# Mutating a nanobody against a winged helix-turn-helix regulator

The target is a winged helix-turn-helix transcriptional regulator from Actinomycetes, or possibly one domain of it.

Target sequence: MKLLSRSAAEAYASWFRCVADPTRLQVLHALACELRPMRVGEVAEAVGIAQSTASVHLQRLLDDEFVLVDRSGTASWYLVNAACLEQFPQAADQVMGTLVGSIPLPDAEVEAPWHCRAEAMTTPL

Starting nanobody: QVQLVESGGGLVQAGGSLRLSCAASGFTFSEYIMYWYRQAPGKEREWVAAISTSGSITRYADSVKGRFTISRDNAKNTVYLQMNSLKPEDTAVYYCNVPVRIRGSLAESYWGQGTQVTVSA

Predicted complex (target, then binder):
């Protein structure tokens, strides 16, 4: 058995804490399932909550980078972080031991705790 | 640097078809959700379609559902928009878009130059 690394366990626990709220789960679900940028009003309508409530939950999701915000225009557009769409489901499977050998386990040897990131490759070379 | 180059636009009669392509470079294409938008003269740019990183999940604006199909080829760093049953109201400049994470949860959108689609009655 290959035990989940401490750094992976810390990252996954952070993600699970972030989504440990029924309303925030619904907000995340709306963005992930719609798979399009949404304004706060659209999110609020989809979940059936006040805009101020949606804004609070979106901020919490932004803080842990489950959600990104695009502010390049006149409005803020919220979208699911593609890395989280792909990788967060794997976290639950890895903890429960339901991953098969064809799916690679996270390698945390060199990395700080991973937070559902897909960083642009714009780093200095 | 991020670059998106659309192609495949043109003039077509109502009921016709076009296939748009968007060649991407300067980022790890397979890690990003890709989008198509369009902008008709005098109107705001509007979302048309989205495709997940693997291509397994697609979404469409109501106005194009059943007529347009988004797809991607991660080996070629290219996203496509197959447009069937075109209507004059589909006339617009079509843009490929990728919101790229800059830092933390902040994203910045990159856009291609656009490709003109004109649908005549």
């Amino acid at each position: 058995m290959k035990l989940l690394s401490r750094s992976a366990a810390e990252a996954y626990a952070s993600w699970f804490r972030c989504v440990a709220d029924p309303t925030r789960l619904q907000v995340l679900h709306a963005l992930a399932c719609e798979l399009r940028p949404m304004r706060v009003g659209e999110v609020a309508e989809a979940v059936g909550i006040a805009q101020s409530t949606a804004s609070v939950h979106l901020q919490r999701l932004l803080d842990d980078e489950f959600v990104l915000v695009d502010r390049s225009g006149t409005a803020s557009w919220y979208l699911v972080n593609a890395a989280c769409l792909e990788q967060f489901p794997q976290a639950a499977d890895q903890v429960m031991g339901t991953l098969v050998g064809s799916i690679p386990l996270p390698d945390a040897e060199v990395e700080a705790p991973w937070h559902c990131r897909a960083e642009a490759m714009t780093t200095p070379l | 640097q991020v670059q998106l180059v659309e192609s495949g636009g043109g003039l077509v009669q109502a009921g016709g078809s076009l296939r748009l392509s968007c060649a991407a470079s300067g980022f790890t294409f397979s890690e990003y959700i890709m989008y198509w938008y369009r902008q008709a003269p005098g109107k705001e740019r509007e979302w048309v379609a989205a495709i997940s990183t693997s291509g397994s999940i697609t979404r469409y604006a109501d106005s194009v559902k059943g007529r347009f199909t988004i797809s991607r080829d991660n080996a070629k760093n290219t996203v496509y928009l197959q447009m069937n049953s075109l209507k004059p109201e589909d006339t617009a400049v079509y843009y490929c878009n990728v919101p790229v994470r800059i830092r933390g949860s902040l994203a910045e959108s990159y856009w291609g130059q656009g490709t003109q689609v004109t649908v005549s009655a």

Both chains are numbered sequentially, without an antibody numbering scheme. The site on the target includes a loop bearing Leu35, Arg36 and Pro37, strand residues Val67 to Asp70 and Leu79, and helical residues Leu62, Ala82 and Glu86.

All structures and outcomes here are computed, and none has been measured. Each round makes one mutation in the reference, the best binder design so far.

## Round 1: threonine in place of Ala107

In CDR3, Ala107 lies against the target's Leu68 and Asp70 and forms a backbone-to-backbone hydrogen bond with its Val69. What does threonine do here?

Prediction: Predicted affinity decreases, and the reference stands. Threonine adds a hydrogen bond to the Val69 backbone but loses Asp70, while binder Arg101 loses its bond to the backbone of target Cys116. These losses may outweigh the gain.

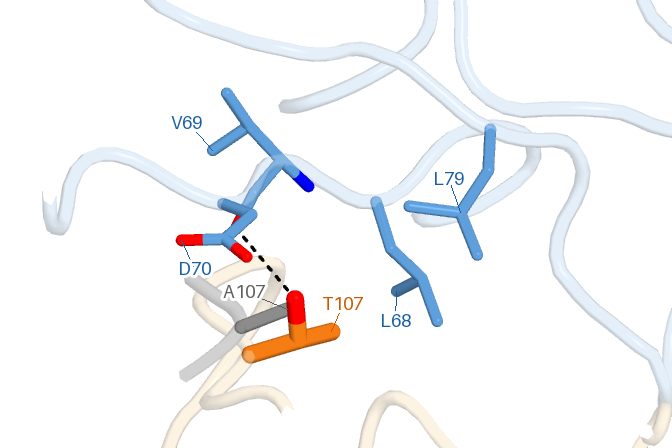
Threonine in place of Ala107 near target Leu68, Val69 and Asp70, with the old side chain gray, the new one orange and target residues blue. Only one of the repeated predictions is pictured each time, with dashes for its possible hydrogen bonds; only those that persist from model to model count as bonds in the text.

## Round 2: asparagine in place of Tyr32

Tyr32, in CDR1, hydrogen-bonds to the target backbone at Ala118 and Glu119. How does a smaller polar residue fare?

Prediction: The mutant is a better predicted binder and becomes the reference. Asparagine makes no steady contact with the target, so the contacts do not explain the gain.

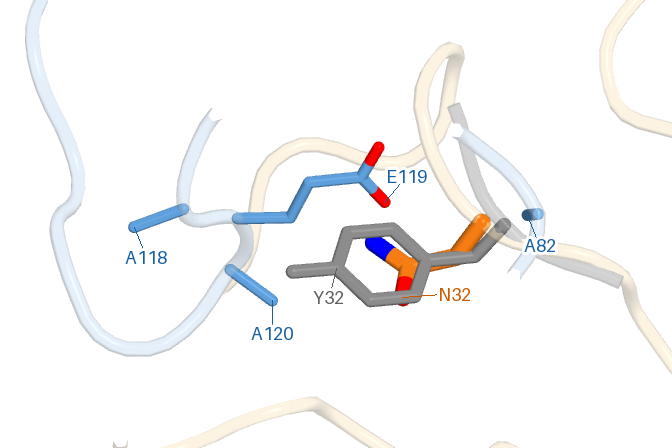
Asparagine in place of Tyr32, with target Ala118 and Glu119.

## Round 3: phenylalanine in place of Ser52

Ser52, in CDR2, has no lasting contact with the target. What follows from putting an aromatic ring here?

Prediction: Predicted binding is stronger, and the mutation is carried forward. The ring meets the target's Leu35, Ala82 and Glu86, probably burying nonpolar surface that serine cannot reach.

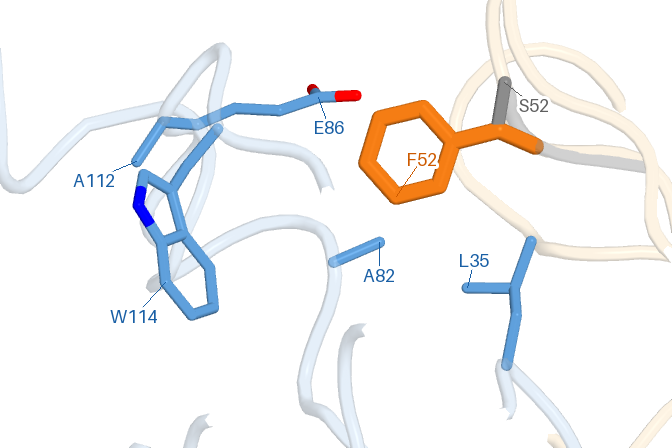
Phenylalanine in place of Ser52, with target Leu35, Ala82 and Glu86.

## Round 4: valine in place of Thr28

Thr28, in CDR1, makes no steady target contact. Does exchanging its hydroxyl for a methyl matter?

Prediction: Predicted affinity is about the same, so threonine stays. Valine does not engage the target either.

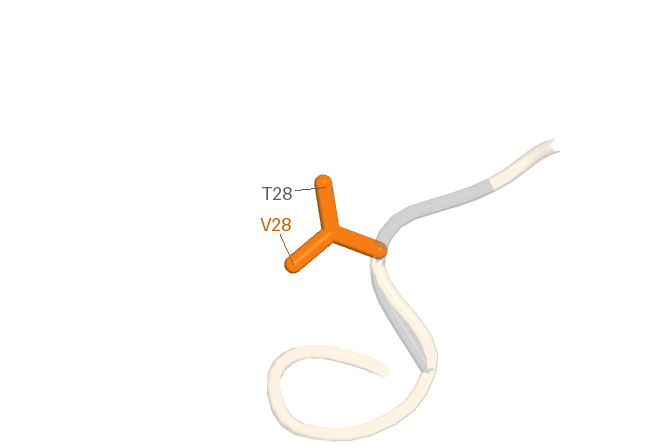
Valine in place of Thr28, with no target residue near enough to draw.

## Round 5: tyrosine in place of Pro99

Pro99, in CDR3, rests against the target's Leu79. How does a larger ring compare?

Prediction: Tyrosine is predicted to improve binding and joins the reference. It keeps Leu79 and reaches the target's Pro37 and Asp70, while the backbone of binder Ser109 gains a hydrogen bond to Asp70. This broader coverage seems to outweigh two lost contacts, binder Ile57 with target Leu35 and binder Ala107 with Asp70.

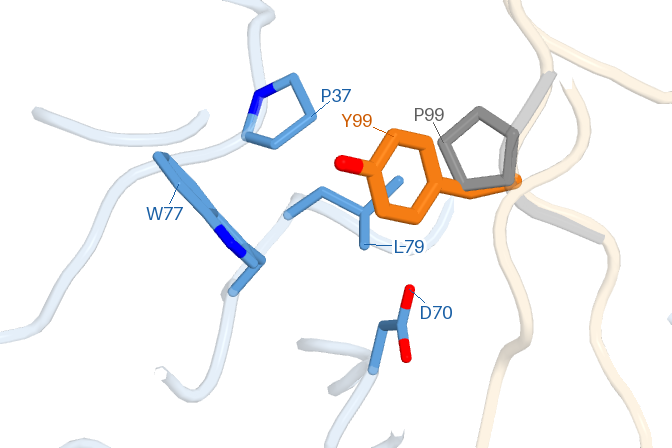
Tyrosine in place of Pro99, with target Pro37, Asp70 and Leu79.

## Round 6: leucine in place of Ser105

Ser105, in CDR3, touches the target's Leu62 and Leu68, hydrogen-bonds to the Leu62 backbone and pairs backbones with Val69. What happens with a hydrophobic side chain?

Prediction: Predicted binding is far weaker, and serine stays. Leucine keeps both leucine contacts and the pairing, but loses the bond to Leu62 and sits against the target's charged Glu65. Binder Ser109 also loses both hydrogen bonds to target Asp70, so the cost may come from disturbing the loop more widely.

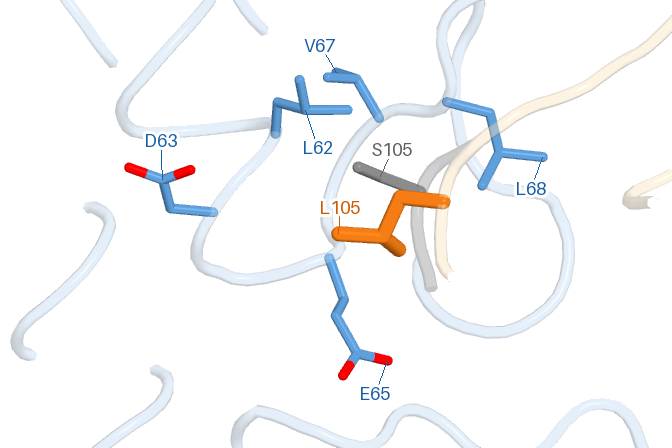
Leucine in place of Ser105, with target Leu62, Glu65 and Leu68.

## Round 7: tyrosine in place of Ser105

Ser105 again starts out bonded to the backbone of target Leu62 and Val69, beside Leu68. What about a ring bearing a hydroxyl?

Prediction: The design is about level by the score and is not adopted. The binder shifts its pose, with tyrosine against Leu62 and Val69 and the backbone pairing intact. The hydrogen bond to Leu62 is gone, which suggests it is not indispensable.

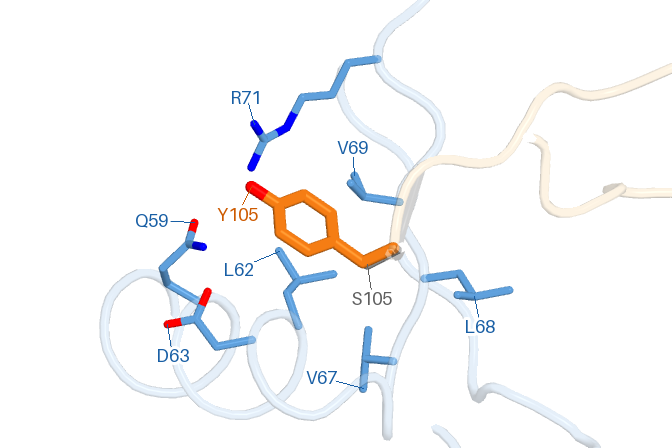
Tyrosine in place of Ser105, with target Leu62, Leu68 and Val69.

## Round 8: serine in place of Glu108

Glu108, in CDR3, only grazes the target's Asp70. What does removing its negative charge do?

Prediction: Predicted binding hardly changes, and glutamate remains. Serine is just as marginal a contact, so any repulsion between the two acids is probably small.

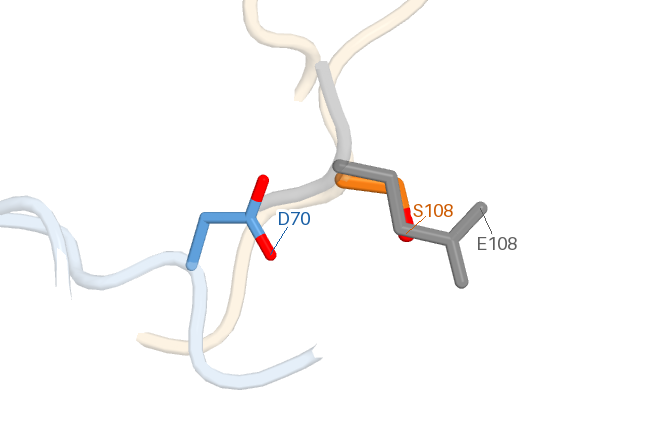
Serine in place of Glu108, with target Asp70.

## Round 9: valine in place of Ser105

Ser105 sits by the target's Leu62, Leu68 and Val69, its hydroxyl able to bond to the Leu62 backbone. How does a compact, branched side chain fare?

Prediction: The mutant is a poorer predicted binder and is set aside. Like leucine, valine meets target Glu65, forfeits the bond to Leu62 and costs binder Ser109 a bond to target Asp70. Binder Ala107 also leaves Leu68. Purely aliphatic side chains here appear to unsettle the loop's hold on the strand.

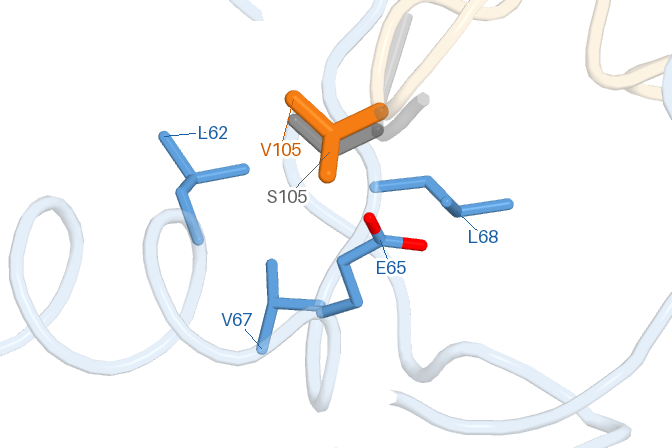
Valine in place of Ser105, with target Leu62, Glu65 and Leu68.

## Round 10: phenylalanine in place of Tyr35

The binder's Tyr35, in CDR1, lies against the target's Arg36 and Pro37. Does its hydroxyl matter?

Prediction: Predicted affinity holds steady, and tyrosine stays. Phenylalanine keeps both contacts and adds target Leu79, so the ring seems to be what counts. Nearby, binder Tyr99 gains target Trp77, and binder Ile57 replaces Ala50 against target Leu35.

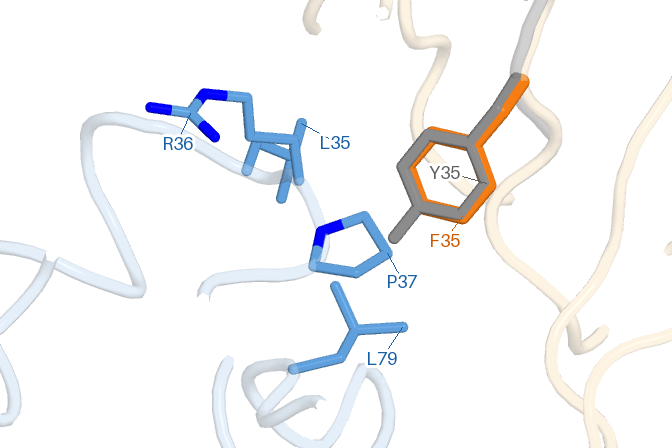
Phenylalanine in place of binder Tyr35, with target Arg36, Pro37 and Leu79.

## Round 11: arginine in place of Gly104

Gly104, in CDR3, brushes the target's Glu65 and Leu68. What does a long, positive side chain do?

Prediction: Predicted binding is much as before, leaving the reference unchanged. Arginine only skims those residues and target Asp63, forming no steady salt bridge with either acid.

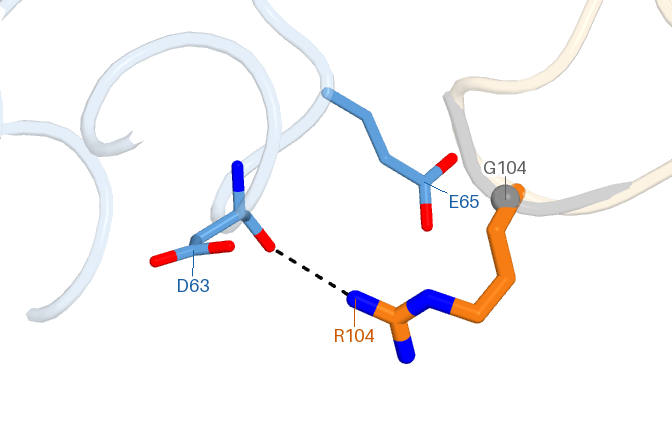
Arginine in place of Gly104, with target Asp63 and Glu65.

## Round 12: isoleucine in place of Arg101

Arg101, in CDR3, forms a salt bridge with the target's Glu65 and touches its Leu68. How does an uncharged residue compare?

Prediction: The two are comparable predicted binders, and arginine stays. Isoleucine keeps Leu68, while binder Ser105 picks up a contact with Glu65. The lost salt bridge apparently adds little, as is common for charge pairs that compete with water.

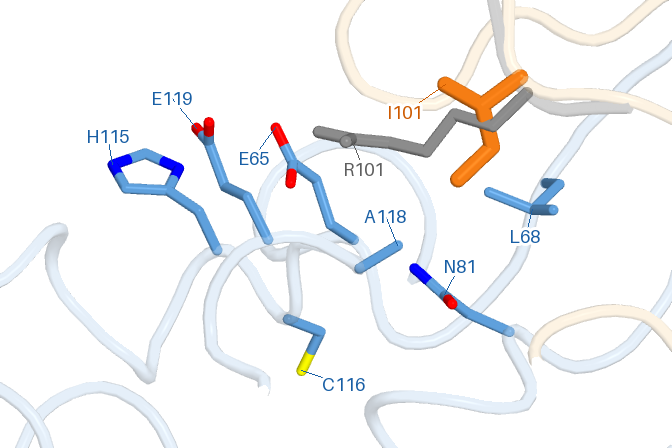
Isoleucine in place of Arg101, with target Glu65 and Leu68.

## Round 13: threonine in place of Ile57

Ile57, in CDR2, makes only glancing contact with the target's Leu35. What changes with a smaller, more polar residue?

Prediction: Predicted affinity is essentially unchanged, so isoleucine remains. Threonine settles against Leu35, but that contact seems to count for little.

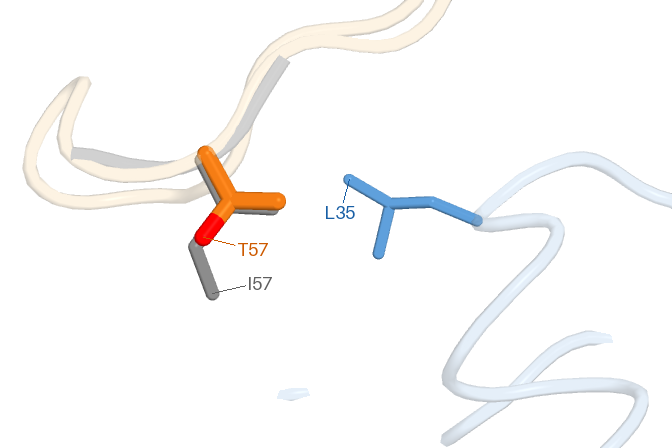
Threonine in place of Ile57, with target Leu35.

## Round 14: lysine in place of Arg101

Arg101 pairs with the target's Glu65 and lies against its Leu68. Does the kind of positive group matter?

Prediction: Lysine is about equal by the score and is not kept. It preserves both interactions. All three residues tried here touch Leu68, which may matter more than charge.

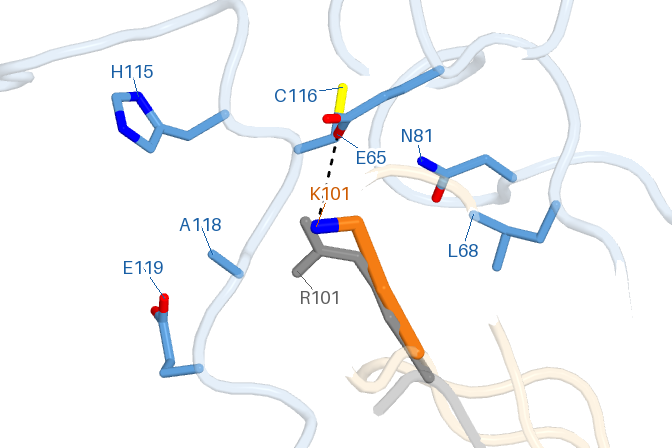
Lysine in place of Arg101, with target Glu65 and Leu68.

## Round 15: glycine in place of Phe52

Phe52 covers the target's Leu35, Ala82 and Glu86. What happens without a side chain?

Prediction: Glycine is predicted to impair binding, so phenylalanine stays. The pose shifts, and glycine only grazes target Leu85 and Glu86. Together with the serine comparison, this suggests that the ring's nonpolar bulk helps seat the binder.

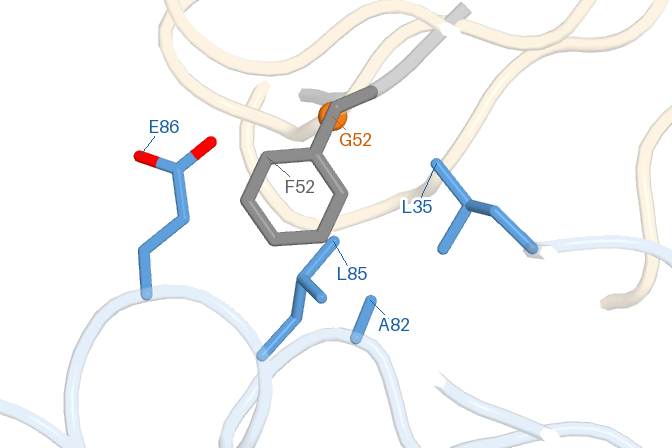
Glycine in place of Phe52, with target Leu35, Ala82, Leu85 and Glu86.

## Round 16: threonine in place of Arg59

Arg59, in CDR2, hydrogen-bonds to the backbone of target Cys33 and touches target Leu35. How does a short polar residue fare?

Prediction: Predicted binding stays about level, and arginine is retained. Threonine bonds to the backbone of target Glu34 instead and touches both Glu34 and Leu35, while binder Ile57 also meets Leu35. One backbone bond seems to substitute for the other.

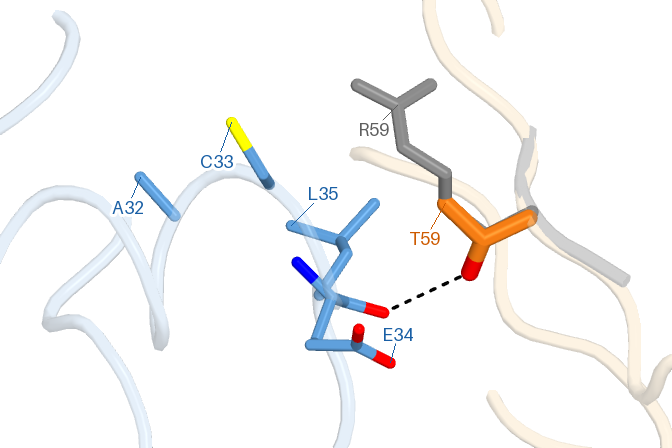
Threonine in place of Arg59, with target Cys33, Glu34 and Leu35.

## Round 17: valine in place of Ala107

Ala107 now touches the target's Leu68 and pairs backbones with its Val69. What do two extra methyl groups do?

Prediction: Predicted affinity shows no clear change, and alanine stays. Valine adds contacts with Val69 and Asp70, and binder Leu106 reaches target Arg71. However, binder Arg101 leaves Leu68 and binder Ser105 loses its bond to target Leu62, so gains and losses may cancel. Valine resembles threonine in shape, so branching alone is unlikely to explain round 1, although the reference has since changed.

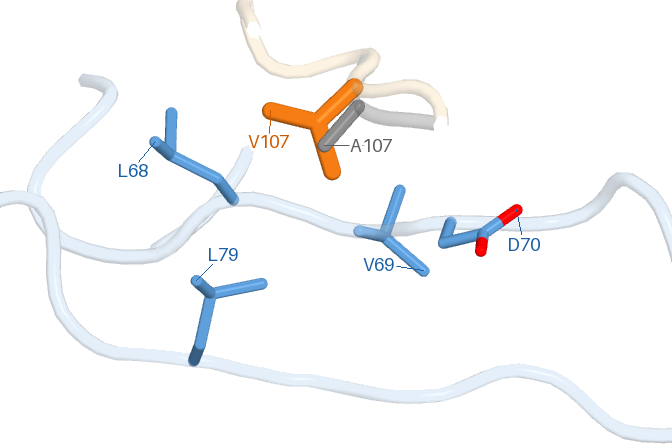
Valine in place of Ala107, with target Leu68, Val69 and Asp70.

## Round 18: asparagine in place of Ser105

Ser105 hydrogen-bonds to the backbone of target Leu62 and Val69 and touches Leu68. How does an amide compare?

Prediction: The mutant is a similar predicted binder, and serine remains. Asparagine keeps both hydrogen bonds, although it and binder Ala107 lose contact with Leu68. As with tyrosine, a polar group may be what makes the side chain tolerable.

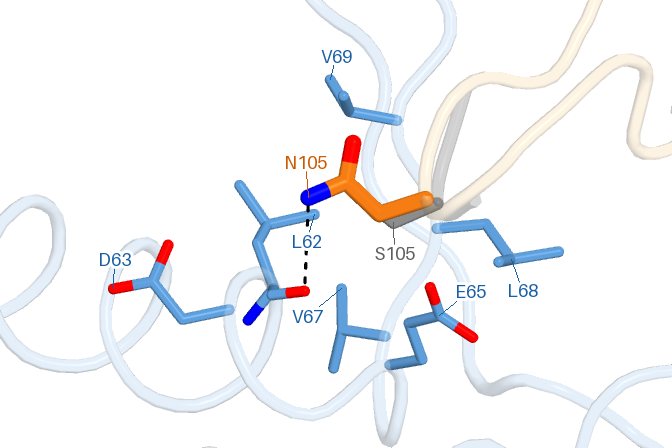
Asparagine in place of Ser105, with target Leu62, Leu68 and Val69.

## The resulting design

The best design carries asparagine in place of Tyr32, phenylalanine in place of Ser52 and tyrosine in place of Pro99. Its predicted binding is far stronger than that of the starting nanobody, and its interface is modelled with confidence.

Final sequence: QVQLVESGGGLVQAGGSLRLSCAASGFTFSENIMYWYRQAPGKEREWVAAIFTSGSITRYADSVKGRFTISRDNAKNTVYLQMNSLKPEDTAVYYCNVYVRIRGSLAESYWGQGTQVTVSA

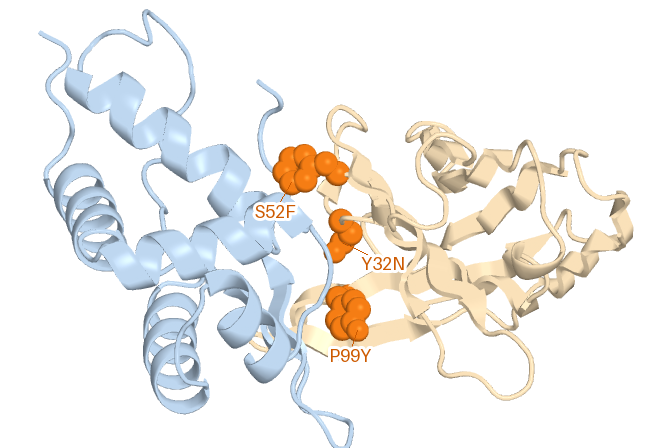
The final complex, with the target pale blue, the binder pale orange and the side chains that differ from the start as orange spheres.

## What this target wants from a binder

The predictions favor aromatic rings on two largely nonpolar patches: binder Phe52 over the target's Leu35, Ala82 and Glu86, and binder Tyr99 over its Pro37, Asp70 and Leu79. Either ring tried at binder position 35 suits target Arg36 and Pro37. Binder Ile33, Trp47 and Ala50 add packing, and Thr53 hydrogen-bonds to target Glu86, though these four are untested.

Along the target's strand, the modelled interface has binder residues 105 and 107 pairing backbones with Val69, and Ser109 bonding to Asp70. The predictions favor a side chain with a polar group at 105, alanine or valine at 107, and asparagine over tyrosine at 32. Charge appears optional at binder positions 59, 101, 104 and 108.

The choices to avoid, by these predictions, are serine or glycine at 52, threonine at 107, and valine or especially leucine at 105.